# Mutating a helical minibinder against an ArsR-family regulator

A glutamine on one of the target's helices stood out in the starting complex: a polar residue ringed by mostly nonpolar binder side chains and hydrogen-bonded to the binder's backbone. The target was an ArsR-family DNA-binding transcriptional regulator from Actinomadura, and the binder was an 85-residue minibinder. Nothing was measured at the bench; all structures and outcomes were computed.

Target sequence: MPDQATSSSLPEPELRCGAVVEPPSEKLREFLRGLASEQRQQMLELFAGGVELTVGTVAERLGVGQSNASQQLAVLRRGGLLTSRKDGKQVRYRVDTRSVERSLTELQAYLRTCCPPQDDNAADA

Starting binder: QNKFEKLLEEFAELLPEVLEVFFFGGDPKILMELLEKLEDKLEEIIEVAEENGGPPPGIDEILDYLEEFIEIMLKRLQKKEKKQQ

Co-folded model of the target and the binder:
Amino acid sequence: MPDQATSSSLPEPELRCGAVVEPPSEKLREFLRGLASEQRQQMLELFAGGVELTVGTVAERLGVGQSNASQQLAVLRRGGLLTSRKDGKQVRYRVDTRSVERSLTELQAYLRTCCPPQDDNAADA
Amino acid sequence: QNKFEKLLEEFAELLPEVLEVFFFGGDPKILMELLEKLEDKLEEIIEVAEENGGPPPGIDEILDYLEEFIEIMLKRLQKKEKKQQ
């Protein structure tokens, strides 16, 4: 059995690096978009250690307006980096650990799908 | 197993460690070391992709986001380390 020259000349319709690749999910885009900002990374640092913070506290700690803080927290929530809960009349945010872990798993899976092994015969070990 | 797949696997193993240290208040020096490894791996991934005709559009968007987030995080950590010295 030839080991690496099985079908070297034939084009393959299956996915390869540089071939047709499905776009990333909106959820994955929002996750990465959330991380790609200096202000949002500064904001995320405030939540280190699993603390819960209100919009007002975040705005105060960063020295920004509450409207700006609210908008940035919404981006982080939409990206699954933070989650929120109501506490009386206030909304409290914290890191959404499960959602972050799911997004990382999805990212890993996406990157592997876009560049499958060269050998189509890798069904197994 | 090709070089690109191996690089992606190593990258995907490093990324959760970086974010765990970042989110849960780990040692900034450890975080910077992990980020530098992550950046090096990403550069290798981009180079291999360019050698093979460039990344597909969906992948290039992901790589752009990853590169940006890593660069921002490294710059912020480097500023903090210099102030402590």

Each variant was made from, and compared with, the best design so far, called the template.

## 1. P16→T

With P16→T, predicted affinity rose sharply, and the variant became the template. Both proline and threonine lay against target L104 from helix 1, so the contacts did not explain the gain. Proline lacks the amide hydrogen that helical hydrogen bonding needs, and replacing it may have steadied the helix.

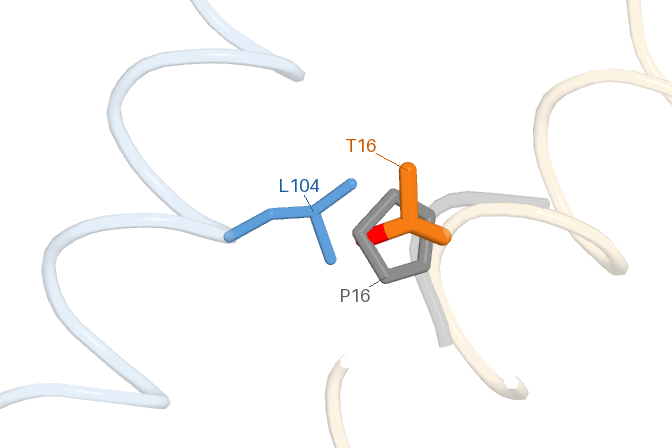
P16→T beside target L104, with the old side chain gray, the new one orange and the target blue. Throughout, dashed lines are the polar contacts of just the one model drawn; the discussion ignores those that don't recur across predictions.

## 2. R76→V

R76→V ranked far worse and was dropped. In helix 3, arginine had reached along target E38, Q41 and Q42 and formed a salt bridge with E45, whereas valine touched only E38. Binder F69 also lost its backbone hydrogen bond to target Q41. A short, uncharged side chain probably suited this acidic patch poorly.

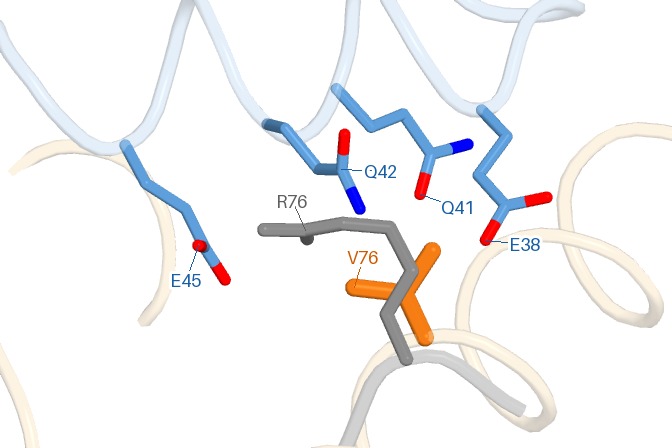
R76→V with target E38, Q41, Q42 and E45.

## 3. F4→Y

F4→Y was expected to help and was carried forward. This helix 1 ring stayed against target L15 and C115, traded C114 for L111, and gained a hydrogen bond to the L111 backbone. The added hydroxyl plausibly anchored the ring while preserving its nonpolar packing.

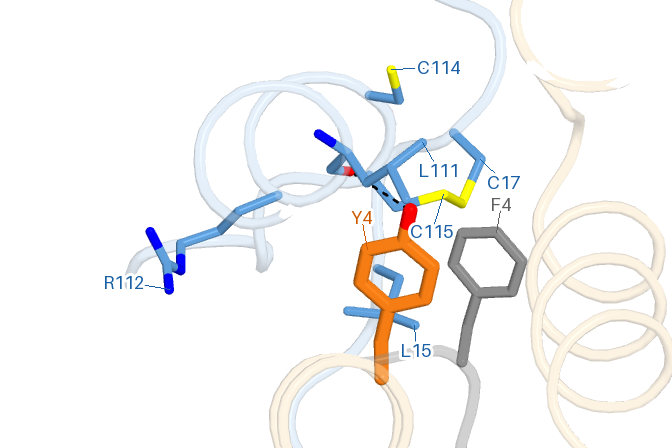
F4→Y among target L15, C17, L111, R112, C114 and C115.

## 4. F23→I and A49→T

The variant with F23→I and A49→T was predicted to bind more weakly and was set aside. In helix 1, isoleucine kept target V95 and reached V100, but lost L44 and the backbone hydrogen bond with G49. In helix 2, threonine only grazed target C17, where alanine had rested. Either loss could have been responsible.

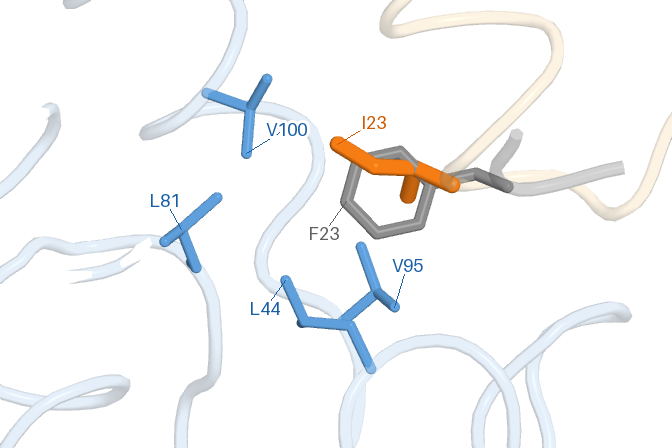
F23→I with target L44, L81, V95 and V100.

## 5. F23→L

F23→L left predicted affinity about level, and the template stood. Leucine retained target L44 and V95 without the backbone bond to G49. This suggested that neither that bond nor an aromatic ring was essential on this nonpolar patch.

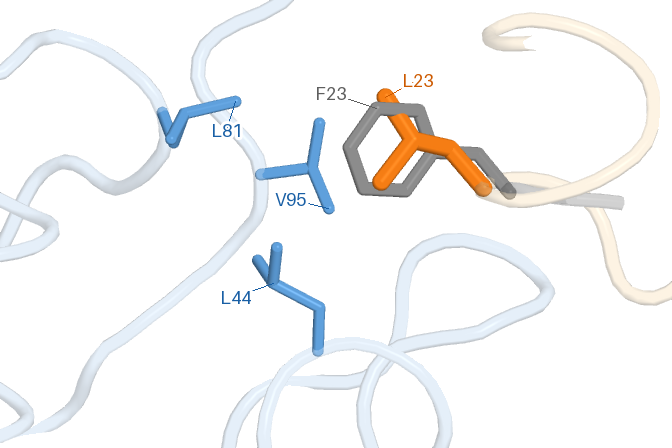
F23→L with target L44, L81 and V95.

## 6. A49→R

A49→R was inferior by the score and was not kept. Arginine gave up alanine's contact with target C17 to lie against C114 and hydrogen-bond to its backbone. Meanwhile binder Y4 lost its packing with target L15 and L111, and binder N52 also left target L15. The long side chain may have disturbed its neighbours more than the new bond could repay.

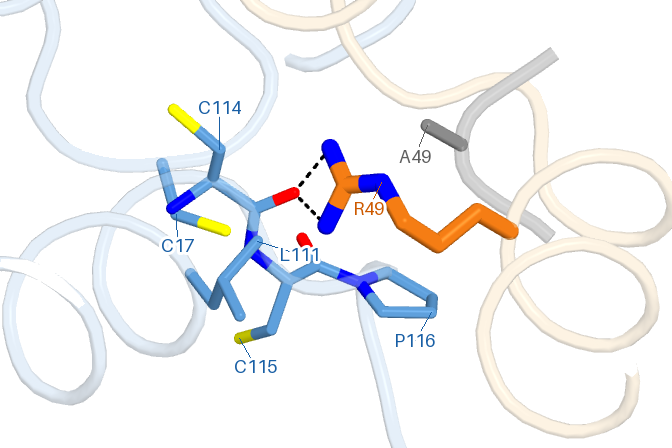
A49→R near target C17, L111, C114, C115 and P116.

## 7. F24→S and Y65→L

Together, F24→S and Y65→L ranked better, and both entered the template. Position 24 in helix 1 only brushed target A48 and G49 before and after, while position 65 in helix 3 stayed on target L32 and R33. New contacts appeared elsewhere: binder L8 with target Q108, F23 with target L81, and I59 with target V21. Shedding bulky rings may have let the helices settle, but neither mutation could be credited alone.

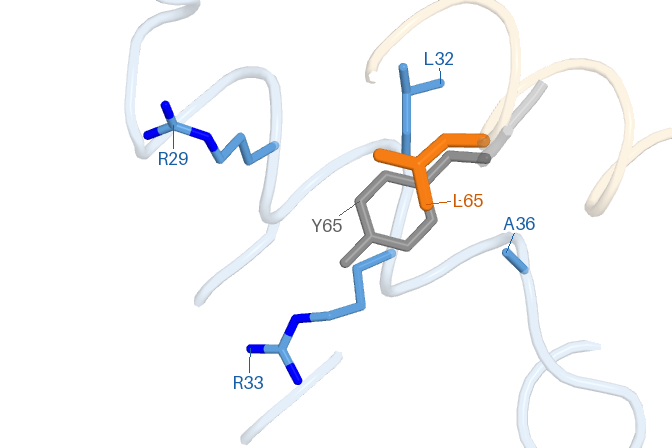
Y65→L with target R29, L32, R33 and A36.

## 8. M73→N and R76→H

Predicted affinity fell steeply with M73→N and R76→H, and both were discarded. In helix 3, asparagine hydrogen-bonded to target Q41, already methionine's partner, and to the L35 backbone. Histidine kept arginine's packing and bonded to target E38, but the E45 salt bridge vanished. That loss, shared with R76→V, pointed to the charge pair, although the asparagine may also have contributed.

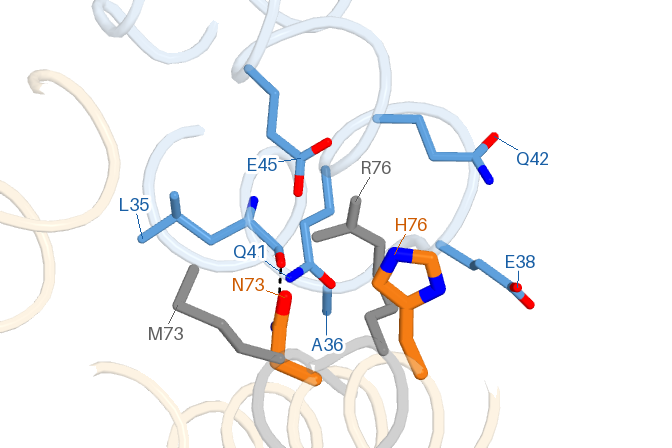
R76→H and M73→N with target L35, A36, E38, Q41, Q42 and E45.

## 9. L65→Q

L65→Q made little difference to the ranking, so leucine stayed. Glutamine held target L32 but lost R33, and binder R76 gained a hydrogen bond to target Q41. Position 65 apparently tolerated a polar tip on a side chain that could still cover target L32.

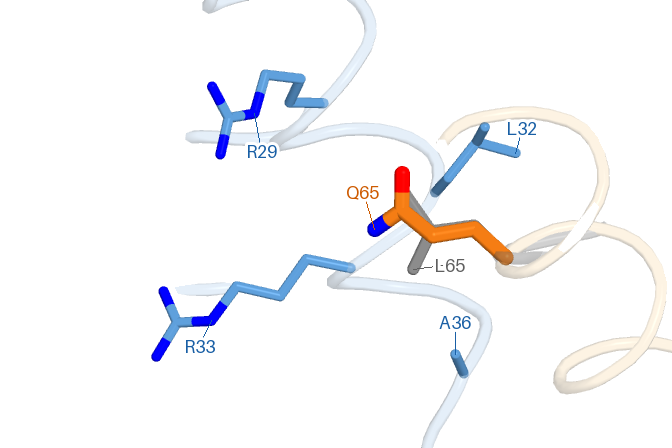
L65→Q with target R29, L32, R33 and A36.

## 10. E5→Q and L63→T

Combining E5→Q with L63→T was expected to hurt, and the template was retained. In helix 1, glutamine lost glutamate's salt bridge with target R112 and scarcely reached that residue. In helix 3, leucine had leaned on target L111, while the smaller, more polar threonine found no lasting partner. This variant alone could not separate the two effects.

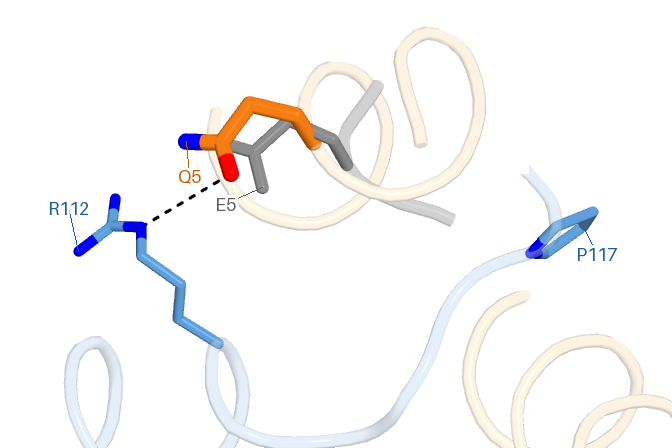
E5→Q with target R112 and P117.

## 11. F23→L and M73→F

F23→L with M73→F ranked about level and was not adopted. Leucine kept target V95 and the G49 backbone bond but lost L44 and L81. Phenylalanine at 73 still lay against target Q41, without methionine's backbone hydrogen bond to it. Both sites seemed able to accept another sizeable nonpolar residue.

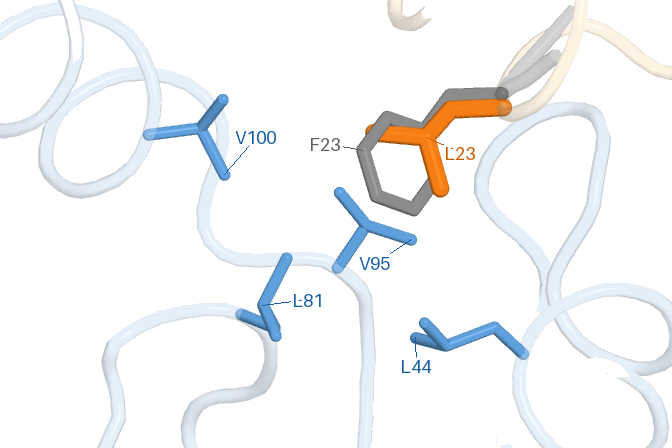
F23→L with target L44, L81, V95 and V100.

## 12. P55→I

Predicted affinity hardly moved with P55→I, and proline remained. This loop residue had skimmed target C17 and C114, and isoleucine skimmed only C114. There was probably too little contact here for a different nonpolar side chain to matter.

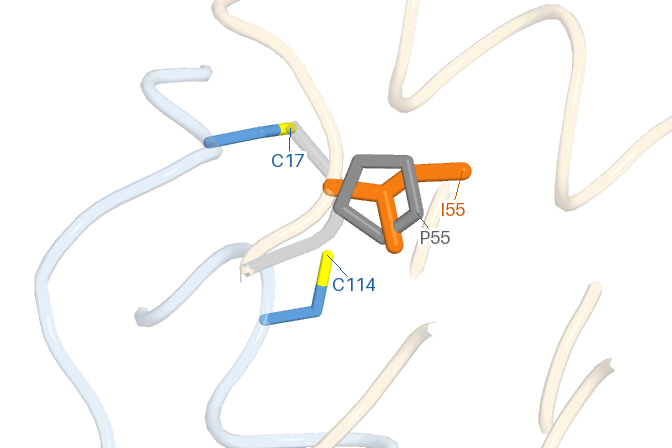
P55→I near target C17 and C114.

## 13. E5→Q

On its own, E5→Q was neutral by the score and was not taken up. Glutamine stayed against target R112, replacing the salt bridge with a hydrogen bond to its backbone. The charge pair thus looked dispensable, which implicated L63→T, alone or in combination, in the decline of variant 10.

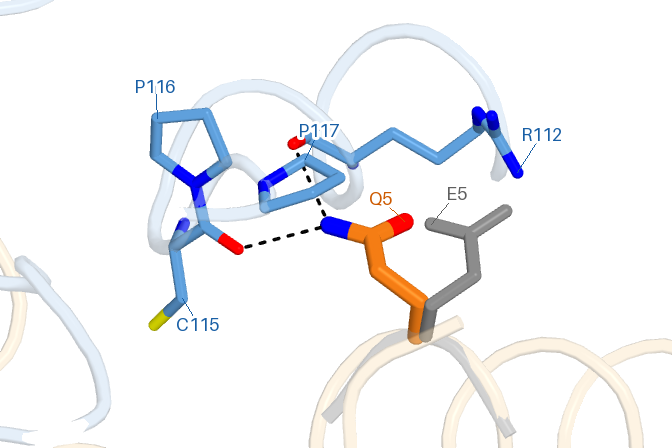
E5→Q with target R112, C115, P116 and P117.

## 14. L8→V and F23→Y

The helix 1 pair L8→V and F23→Y ranked worse and was dropped. Valine kept leucine's partners, target Q108, L111 and R112. Tyrosine kept target L44, V95 and the G49 bond but lost L81, as neutral variants had also done. Binder N52 lost its backbone bond with target C17. Valine's lower helix propensity or a hydroxyl on a nonpolar patch might have been the cause; the contacts did not settle it.

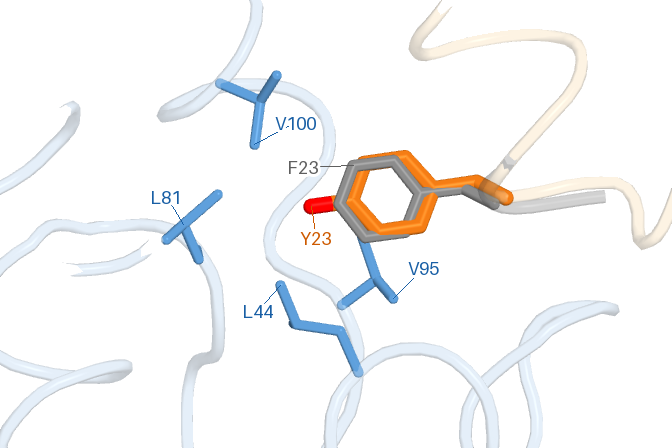
F23→Y with target L44, L81, V95 and V100.

## 15. G58→V

The G58→V variant was predicted to bind about as tightly as the template, which stayed. Early in helix 3, glycine had hardly met target P24 and Y110, whereas valine rested on V21 and P23. Neighbouring binder I59 lost target V21, so packing may simply have been redistributed.

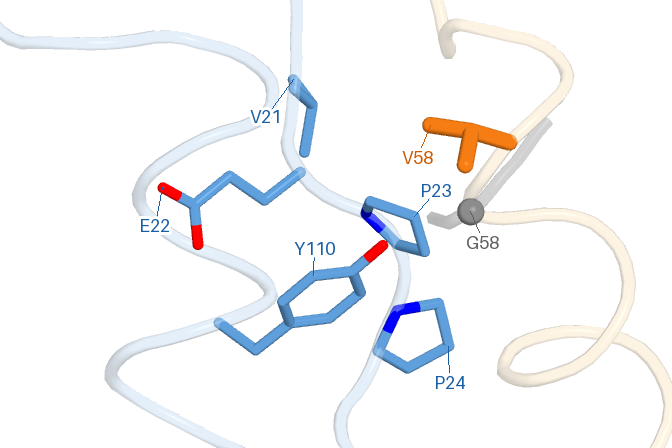
G58→V with target V21, E22, P23, P24 and Y110.

## 16. N52→A and K80→R

N52→A plus K80→R left the ranking essentially unchanged, and neither was kept. In helix 2, alanine preserved the packing with target L15 and C17 and the C17 backbone bond, and added R16. In helix 3, arginine maintained lysine's salt bridge with target E45. Conserving these interactions likely explained the tie.

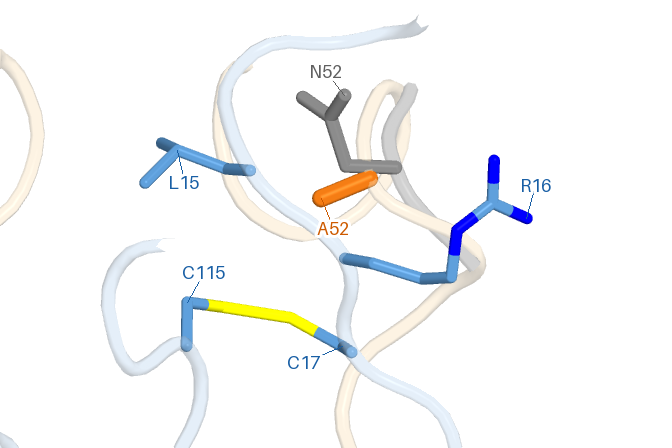
N52→A with target L15, R16, C17 and C115.

## 17. L19→H and F22→Y

With L19→H and F22→Y, the design was predicted to bind far more weakly and was rejected. In helix 1, histidine kept target L104 and added V100, while tyrosine kept target L44 and E45 and bonded to the Q41 backbone. Burying polar groups against largely nonpolar surface may have cost more than the new contacts returned, though neither mutation was tried alone.

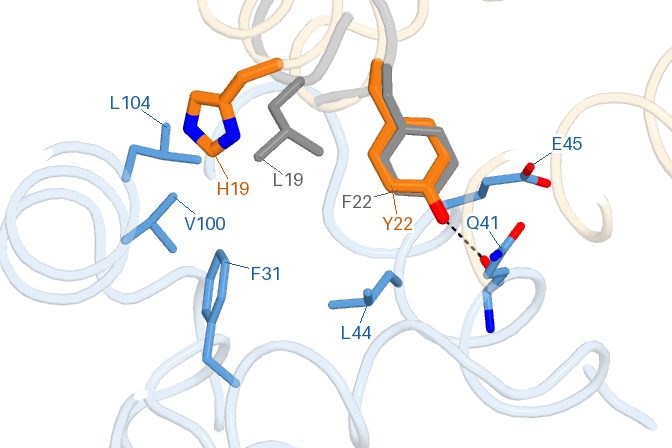
F22→Y and L19→H with target F31, Q41, L44, E45, V100 and L104.

## The final design

Variant 7 was the best overall, carrying F4→Y, P16→T, F24→S and Y65→L. It ranked far better than the start, and its interface was predicted with confidence.

Final binder: QNKYEKLLEEFAELLTEVLEVFFSGGDPKILMELLEKLEDKLEEIIEVAEENGGPPPGIDEILDLLEEFIEIMLKRLQKKEKKQQ

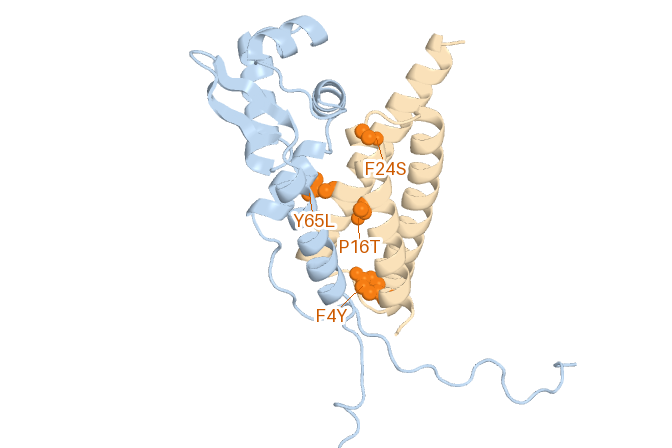
The final complex, with the target pale blue, the binder pale orange and side chains that differ from the start as orange spheres.

## What this target wants

Along binder helix 1, the predictions favored threonine over proline at 16 and a tyrosine at 4 that could bond to the backbone of target L111. Nonpolar L8, L19, F22 and F23 covered the surface around target L111, L104, L44 and V95, with leucine an acceptable alternative at 23.

In helix 3, they favored a long, positive side chain at 76 to pair with target E45, alongside lysine or arginine at 80. Binder I59, I62, L63, L66 and F69 supplied nonpolar packing, though of these only L63 was probed. Serine at 24 and leucine at 65 were favored as a pair, while positions 5, 52, 55 and 58 tolerated change.

The predictions argued against replacing binder R76 or enlarging A49 and, less certainly because the mutations came in pairs, against polar groups at 19, 22, 23 or 63. Extra hydrogen bonds did not rescue variants that lost the R76 salt bridge or disturbed nonpolar packing.